Side-chain substitutions in a minibinder for ribosomal protein uL23

A tyrosine on a helix near the target's N-terminus offers a binder both an aromatic ring and a hydroxyl group. The target is large ribosomal subunit protein uL23 from a Planctomycetota bacterium, and the minibinder has 63 residues and meets it with two helices. All structures and binding outcomes here are computed, not measured.

Target sequence: MQSSEAYEIIQKPVLTEKSTSEQENANVYRFEVAGGANRIEIKQAVEMLFEVKVEKVNTMVRNGKMRRRGASYFRTPSKKIALVQLADGNKIDLL

Starting binder: DLERLRRLLKRAAYAIANAIRIVEYAYRDGGSRREIRLAIRMGTTIIRNAIRRFRKELEELLA

Predicted complex (target, then binder):
């Protein structure tokens, strides 16, 4: 994997009360990722970007929200979320 | 050689550009102040690591 491709996979960190607890208690970080990225690509990208060792990656899809536009409604796009568990002794300084 | 140096510079430039894009995306996605601050910290970490890697590889190239 080229380094330029890794930067396109990890799109932004996810902040929730659950994600804060997961970082403190289980060394798990949540990222929004490109919809086409698989777990192997996500692991490689995180390891490259943050210079850490990743223990495992799980992915899930978060449904879009219903939004109002004038008199009509639409659903925002679904987002792919990665839960990235770092190996012991590794951390990312986000919070 | 010159081609190796160009590749090192390009990798560092990509890291910086993507750190900026991460912050921009957080704004465009309607992020709260806390979410934008988090994106900035993520971007800063990416840049710091990229600069460290660039300097290490440059020293190896010139050794």
């Amino acid at each position: 994997m080229q380094s330029s491709e890794a930067y396109e996979i990890i799109q932004k960190p996810v902040l929730t009360e659950k994600s804060t607890s997961e970082q403190e208690n289980a060394n798990v970080y949540r990222f929004e990722v490109a919809g086409g990225a698989n777990r192997i690509e996500i692991k490689q990208a995180v390891e490259m970007l943050f210079e850490v060792k990743v223990e495992k990656v799980n992915t899930m899809v978060r449904n879009g929200k219903m939004r109002r536009r004038g008199a009509s409604y639409f659903r925002t796009p679904s987002k792919k979320i990665a839960l990235v568990q770092l190996a012991d002794g590794n951390k990312i300084d986000l919070l | 050689d010159l081609e190796r140096l160009r590749r090192l510079l390009k990798r560092a430039a990509y890291a910086i550009a993507n750190a900026i894009r991460i912050v921009e995306y957080a704004y465009r996605d309607g992020g709260s102040r806390r979410e934008i601050r988090l994106a900035i910290r993520m971007g800063t970490t990416i840049i710091r690591n990229a600069i460290r890697r660039f300097r290490k590889e440059l020293e190896e190239l010139l050794a």

Every substitution is in the binder. Each trial modifies the baseline, the best design so far, and is compared with it.

Trial 1. Binder Y14 and A15, on helix 1, rest against target Y7, with Y14 also reaching S4; I46, on helix 2, meets target F50. Are Y14M, A15D and I46L predicted to make a better, worse or equivalent binder? Result: a far better one, which becomes the baseline. M14 retains only target S4, D15 stays against Y7, and L46 covers both L49 and F50. Broader hydrophobic packing may help, though no substitution can be credited alone.

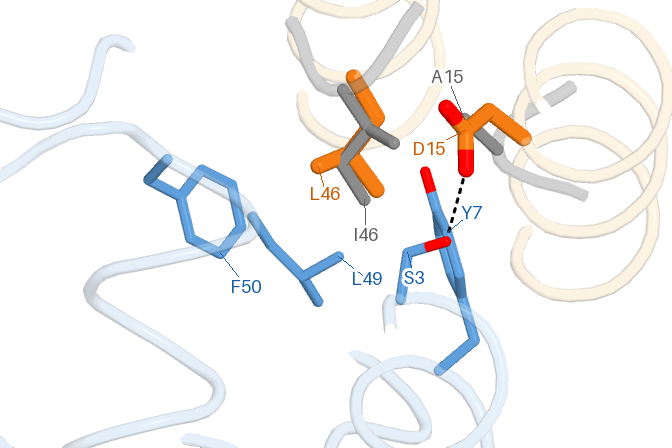
I46L and A15D near target Y7, L49 and F50, with old side chains gray, new ones orange and target residues blue. Each close-up shows one of several predicted models, with close polar atoms joined by dashes; a bond that most other predictions lack is treated as absent in the text.

Trial 2. Binder L38, on helix 2, lies among target loop residues P13, L15, L94 and L95. Is L38Y a favourable change for predicted binding? Result: yes, and it is kept. Y38 holds those contacts, adds target V14 and hydrogen-bonds to Q23. Tyrosine probably suits this hydrophobic patch with a polar edge.

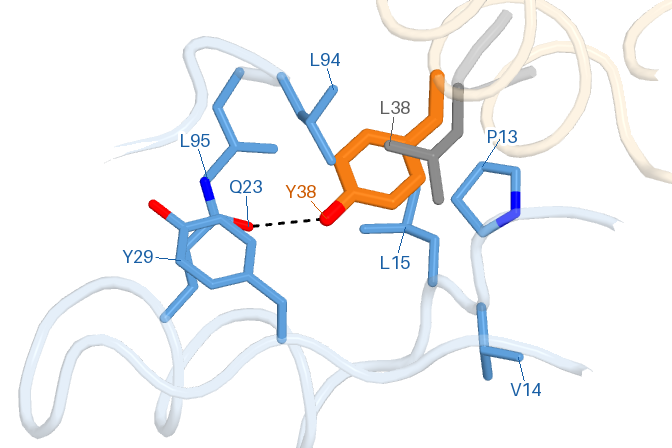
L38Y among target P13, V14, L15, Q23 and L94.

Trial 3. Binder R21 grazes target Y7, Y38 bonds to target Q23, and L46 touches target Y7, L49 and F50. Is predicted binding preserved with R21V, Y38L and L46Y? Result: no, it is greatly reduced, and the baseline stands. The variant cannot be placed reliably. Undoing the previous gain probably contributes, and tyrosine may crowd position 46.

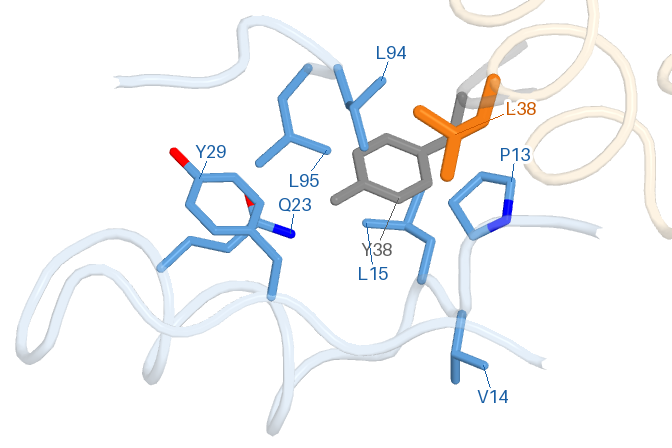
Y38L beside target P13, L15, Q23 and L94.

Trial 4. Binder R11, on helix 1, brushes target S3, while L46 sits against target Y7, L49 and F50. Do R11H and L46M bring a gain in predicted affinity? Result: no, it falls sharply, and neither is kept. H11 has no stable partner, while M46 touches the same residues as leucine. These contacts do not explain so large a loss.

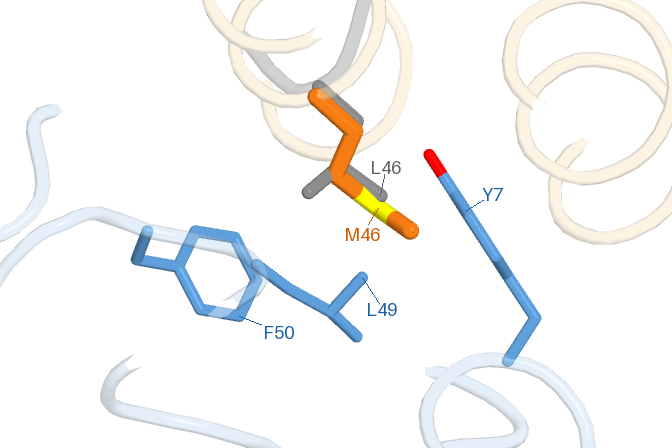
L46M with target Y7, L49 and F50.

Trial 5. Binder N18 leans on target Y7, and M42, on helix 2, nestles against target P13, F31 and F50. Is the N18Y, M42R variant expected to bind more tightly or more loosely? Result: far more loosely, so it is dropped. No dependable bound structure emerges. Arginine's charge in a hydrophobic patch is a plausible cause, although the bulkier Y18 could contribute.

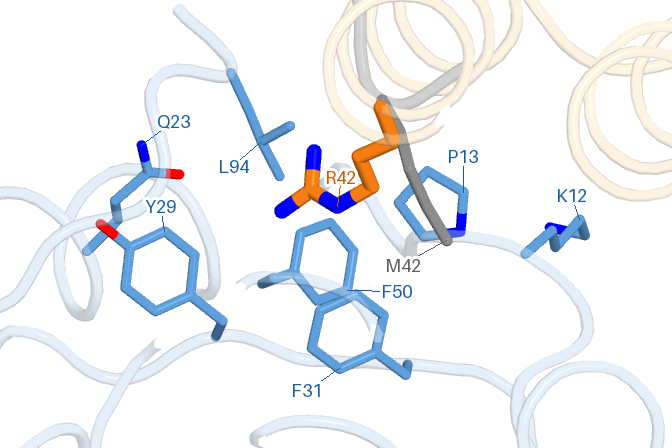
M42R, overlaid on the earlier design's pose, near target P13, F31 and F50.

Trial 6. On helix 2, binder N49 bonds to the backbone of target L49 and touches E51; binder K56 has no regular partner. Would I regret ordering N49A with K56R? Result: no, predicted binding improves, and both join the baseline. A49 makes only faint contact, R56 forms a salt bridge with target E51, and binder T45 gains a hydrogen bond to the target D93 backbone. These may outweigh the lost asparagine bond.

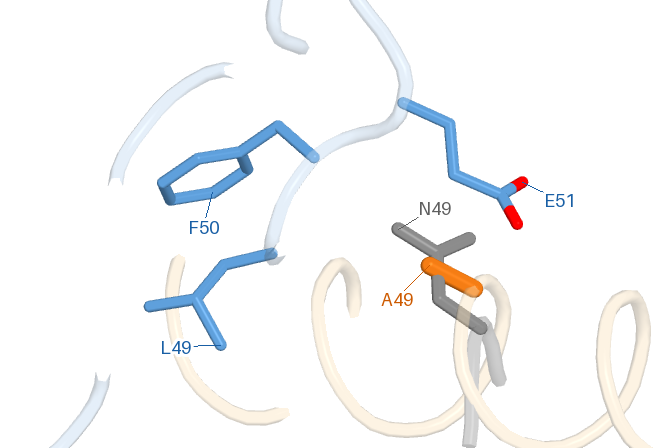
N49A beside target L49, F50 and E51.

Trial 7. Binder I22 touches target Y7 and K12, L46 meets target Y7, L49 and F50, and R53 pairs with target E51 and bonds to nearby backbone. Do I22L, L46F and R53K give a better, worse or equivalent binder? Result: a far worse one in prediction, so the baseline stays. The binding arrangement is uncertain. Phenylalanine may be too bulky, or lysine may fail to replace arginine's hydrogen bonds.

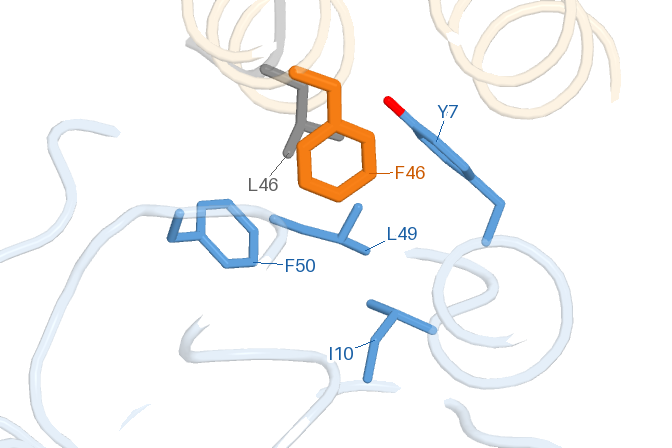
L46F near target Y7, I10, L49 and F50.

Trial 8. Binder I22 contacts target Y7 and K12, and R34 lies against target L15. Is I22V with R34E favourable? Result: predicted binding is about the same, and the pair is not adopted. V22 retains only target K12, and E34 scarcely reaches L15, suggesting that the diminished contacts matter little.

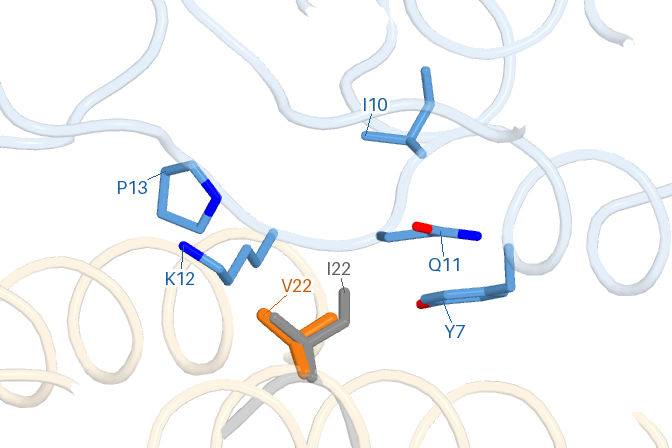
I22V with target Y7, Q11 and K12.

Trial 9. Binder R41 and R53 form salt bridges with target D93 and E51 respectively, flanking L46 at target F50. Does predicted binding survive R41H, L46I and R53M? Result: no, it drops steeply, and the baseline is retained. The model finds no trustworthy placement. Removing positive charge opposite both acidic residues is a likely reason, though L46I may also cost something.

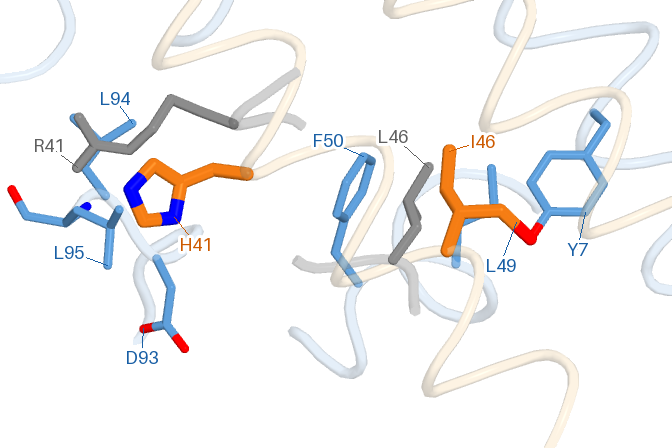
R41H and L46I near target L49, F50, D93 and L94.

Trial 10. On helix 1, binder I22 rests on target Y7 and K12, while A26 just reaches K12. Do I22V and A26T raise predicted affinity? Result: no, it is essentially unchanged, as is the baseline. V22 again holds target K12, and T26 only skims it, so threonine apparently adds little.

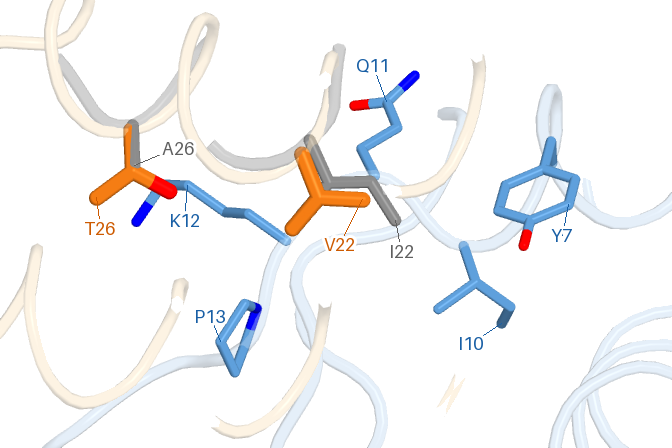
I22V and A26T beside target Y7, K12 and P13.

Trial 11. Binder A26 lightly touches target K12. Is A26T alone expected to bind more tightly or more loosely than the baseline? Result: neither; it does about as well, and alanine stays. T26 grazes target K12 and P13, consistent with a tolerant position at the interface's rim.

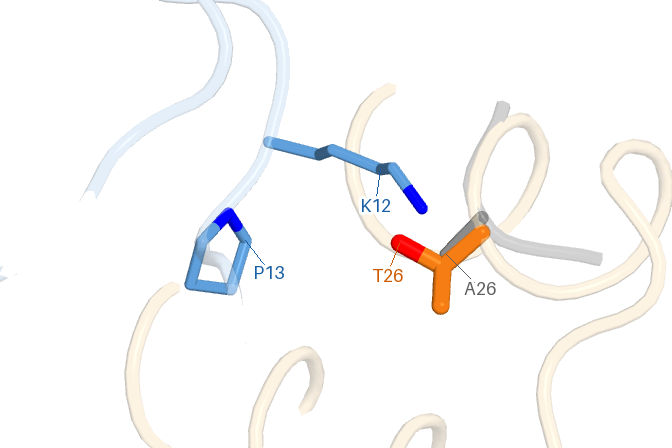
A26T next to target K12 and P13.

Trial 12. Binder N18, on helix 1, sits against target Y7. Is N18H something I would regret ordering? Result: probably, since predicted binding worsens, and it is set aside. H18 hydrogen-bonds to the backbone of target Y7 and I10, but binder I22 loses target Y7 and binder Y25 loses target K12. The new bonds may not repay the disturbed packing.

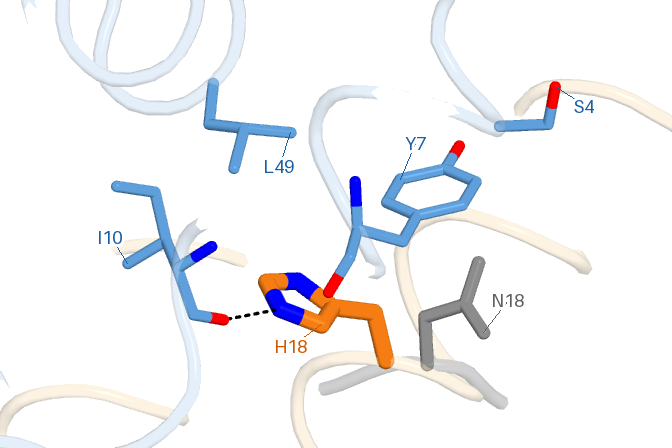
N18H near target S4, Y7 and I10.

Trial 13. Binder N18 and I22 touch target Y7, with I22 also on K12; binder Y25 lies along target Q11 and K12 and bonds to E32. Are N18H, I22V and Y25N together better, worse or equivalent? Result: better in prediction, and all are carried forward. H18 and N25 bond to the target backbone at I10 and Q11 respectively, while V22 and N25 contact K12. Since N18H alone is unfavourable, its smaller neighbours may let histidine settle in more comfortably.

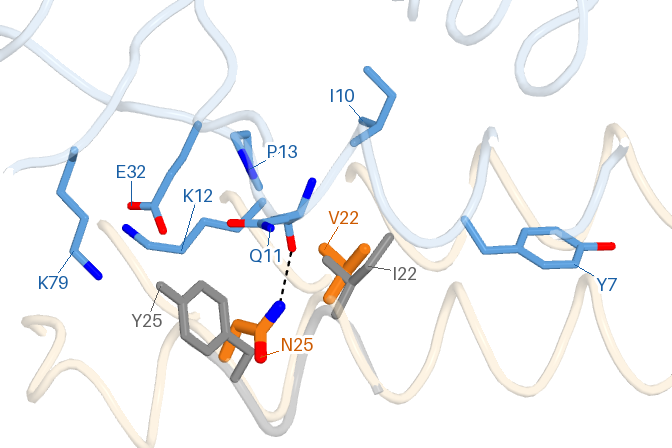
Y25N and I22V with target Q11, K12 and E32.

Trial 14. Binder A26 brushes target K12, while T45, on helix 2, touches target F50 and bonds to the D93 backbone. Are A26T and T45A favourable? Result: they are neutral for predicted binding and are not kept. T26 remains peripheral, and A45 holds target F50 without the hydrogen bond, which therefore seems dispensable.

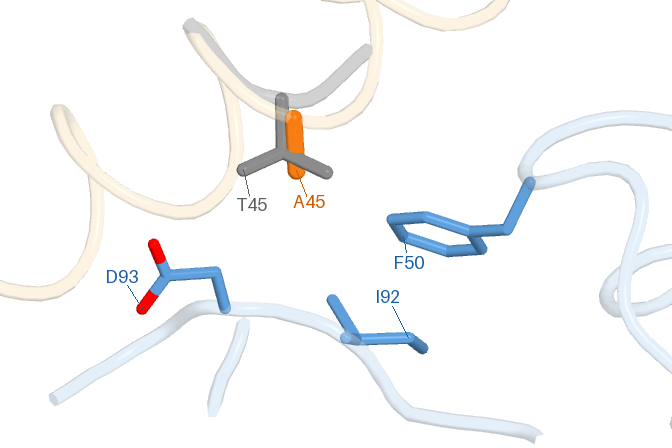
T45A beside target F50, I92 and D93.

Trial 15. Binder A26 skims target K12, A39 meets target P13, and G43 has no lasting contact. Is predicted binding preserved with A26T, A39S and G43A? Result: yes, essentially, and the baseline stays. Each new residue behaves like its predecessor, suggesting that these positions accept modest changes among small side chains.

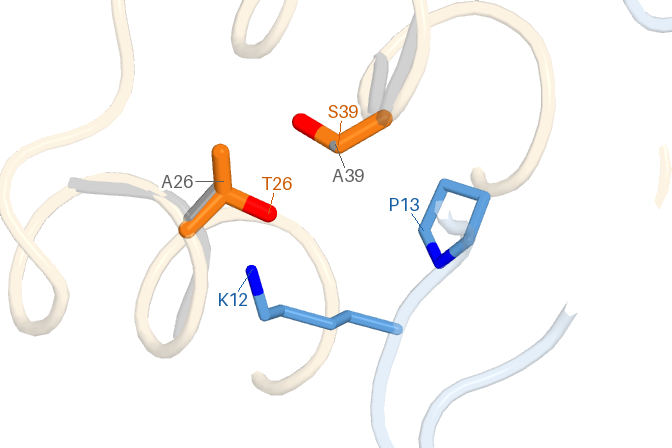
A39S and A26T near target K12 and P13.

Trial 16. Binder Y38 covers target P13, V14, L15 and L94 and bonds to Q23; R52 grazes target F50 and E51, and R56 pairs with E51. Do Y38H, R52K and R56Q increase predicted affinity? Result: no, they reduce it greatly and are discarded. The modelled complex is too uncertain to interpret. Histidine may not match tyrosine's reach, and glutamine cannot form a salt bridge.

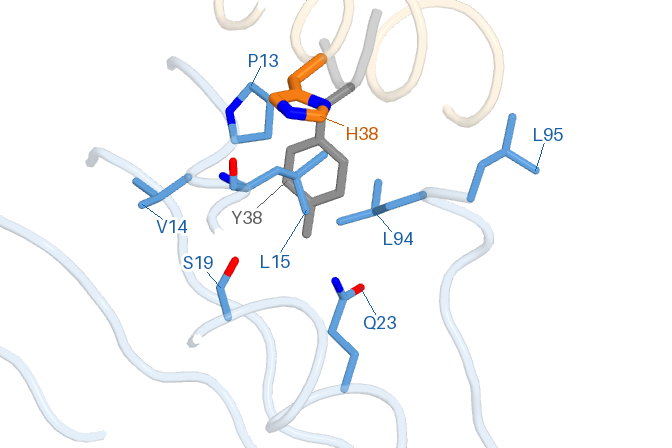
Y38H among target P13, L15, Q23 and L94.

Trial 17. Binder T45 contacts target F50 and the D93 backbone; R53 engages target E51 and the M48 backbone. Is the T45I, R53Q variant predicted to bind more tightly or more loosely? Result: much more loosely, so the baseline holds. I45 keeps target F50 but loses the backbone bond, and Q53 has no persistent partner. Because trial 14 tolerates losing that bond, R53Q is the likelier cause, although isoleucine's bulk could matter.

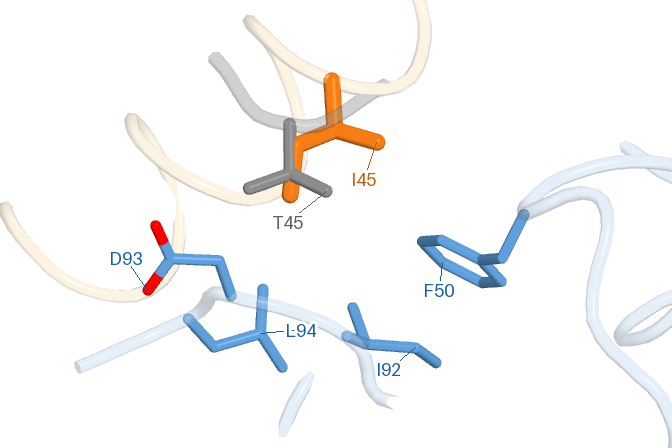
T45I with target F50, D93 and L94.

Trial 18. Binder A26 hardly reaches target K12, and G43 makes no consistent contact. Would I regret ordering A26T with G43A? Result: not really; predicted binding is about the same, and the baseline remains. T26 still only brushes target K12 and A43 finds no partner, which probably explains the indifference.

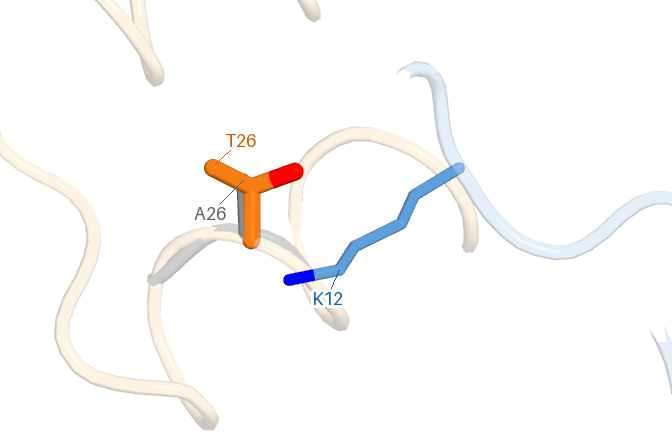
A26T beside target K12.

The best design overall comes from trial 13 and is predicted to bind far better than the start. It carries Y14M, A15D, N18H, I22V, Y25N, L38Y, I46L, N49A and K56R.

Final binder: DLERLRRLLKRAAMDIAHAIRVVENAYRDGGSRREIRYAIRMGTTLIRAAIRRFRRELEELLA

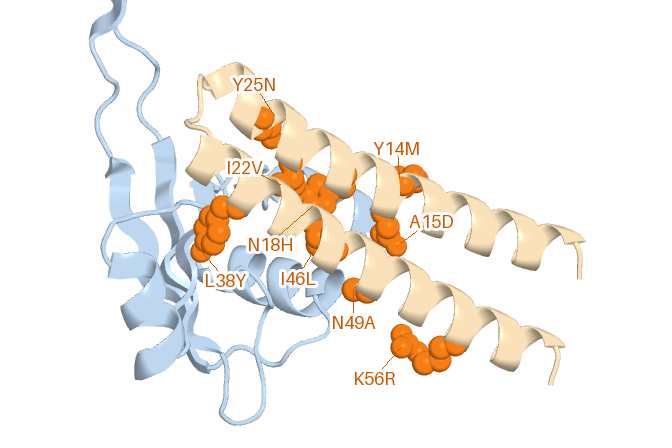
The whole final complex, with the target pale blue, the binder pale orange and side chains that differ from the start as orange spheres.

What does this target want from a binder? The predictions favour a hydrophobic centre on helix 2: methionine at 42 against target P13, F31 and F50, leucine at 46 against target L49 and F50, and tyrosine at 38, which covers the target's loops and reaches Q23. Only L38Y shows a gain on its own. Around this centre they favour arginines, at 41 for target D93 and at 53 and 56 for target E51.

On helix 1, binder R11, M14, D15 and H18 gather around target Y7. The predictions favour H18 together with the compact V22 and N25, a set that bonds to the target backbone and rests against K12. Binder positions 26, 39 and 43 tolerate the small substitutions tried, without benefit.

The predictions argue against H18 beside the larger I22 and Y25. They also suggest avoiding a charge at 42, replacements for Y38 or L46, and removal of the salt-bridging arginines, although each of these warnings comes from substitutions tested in combination.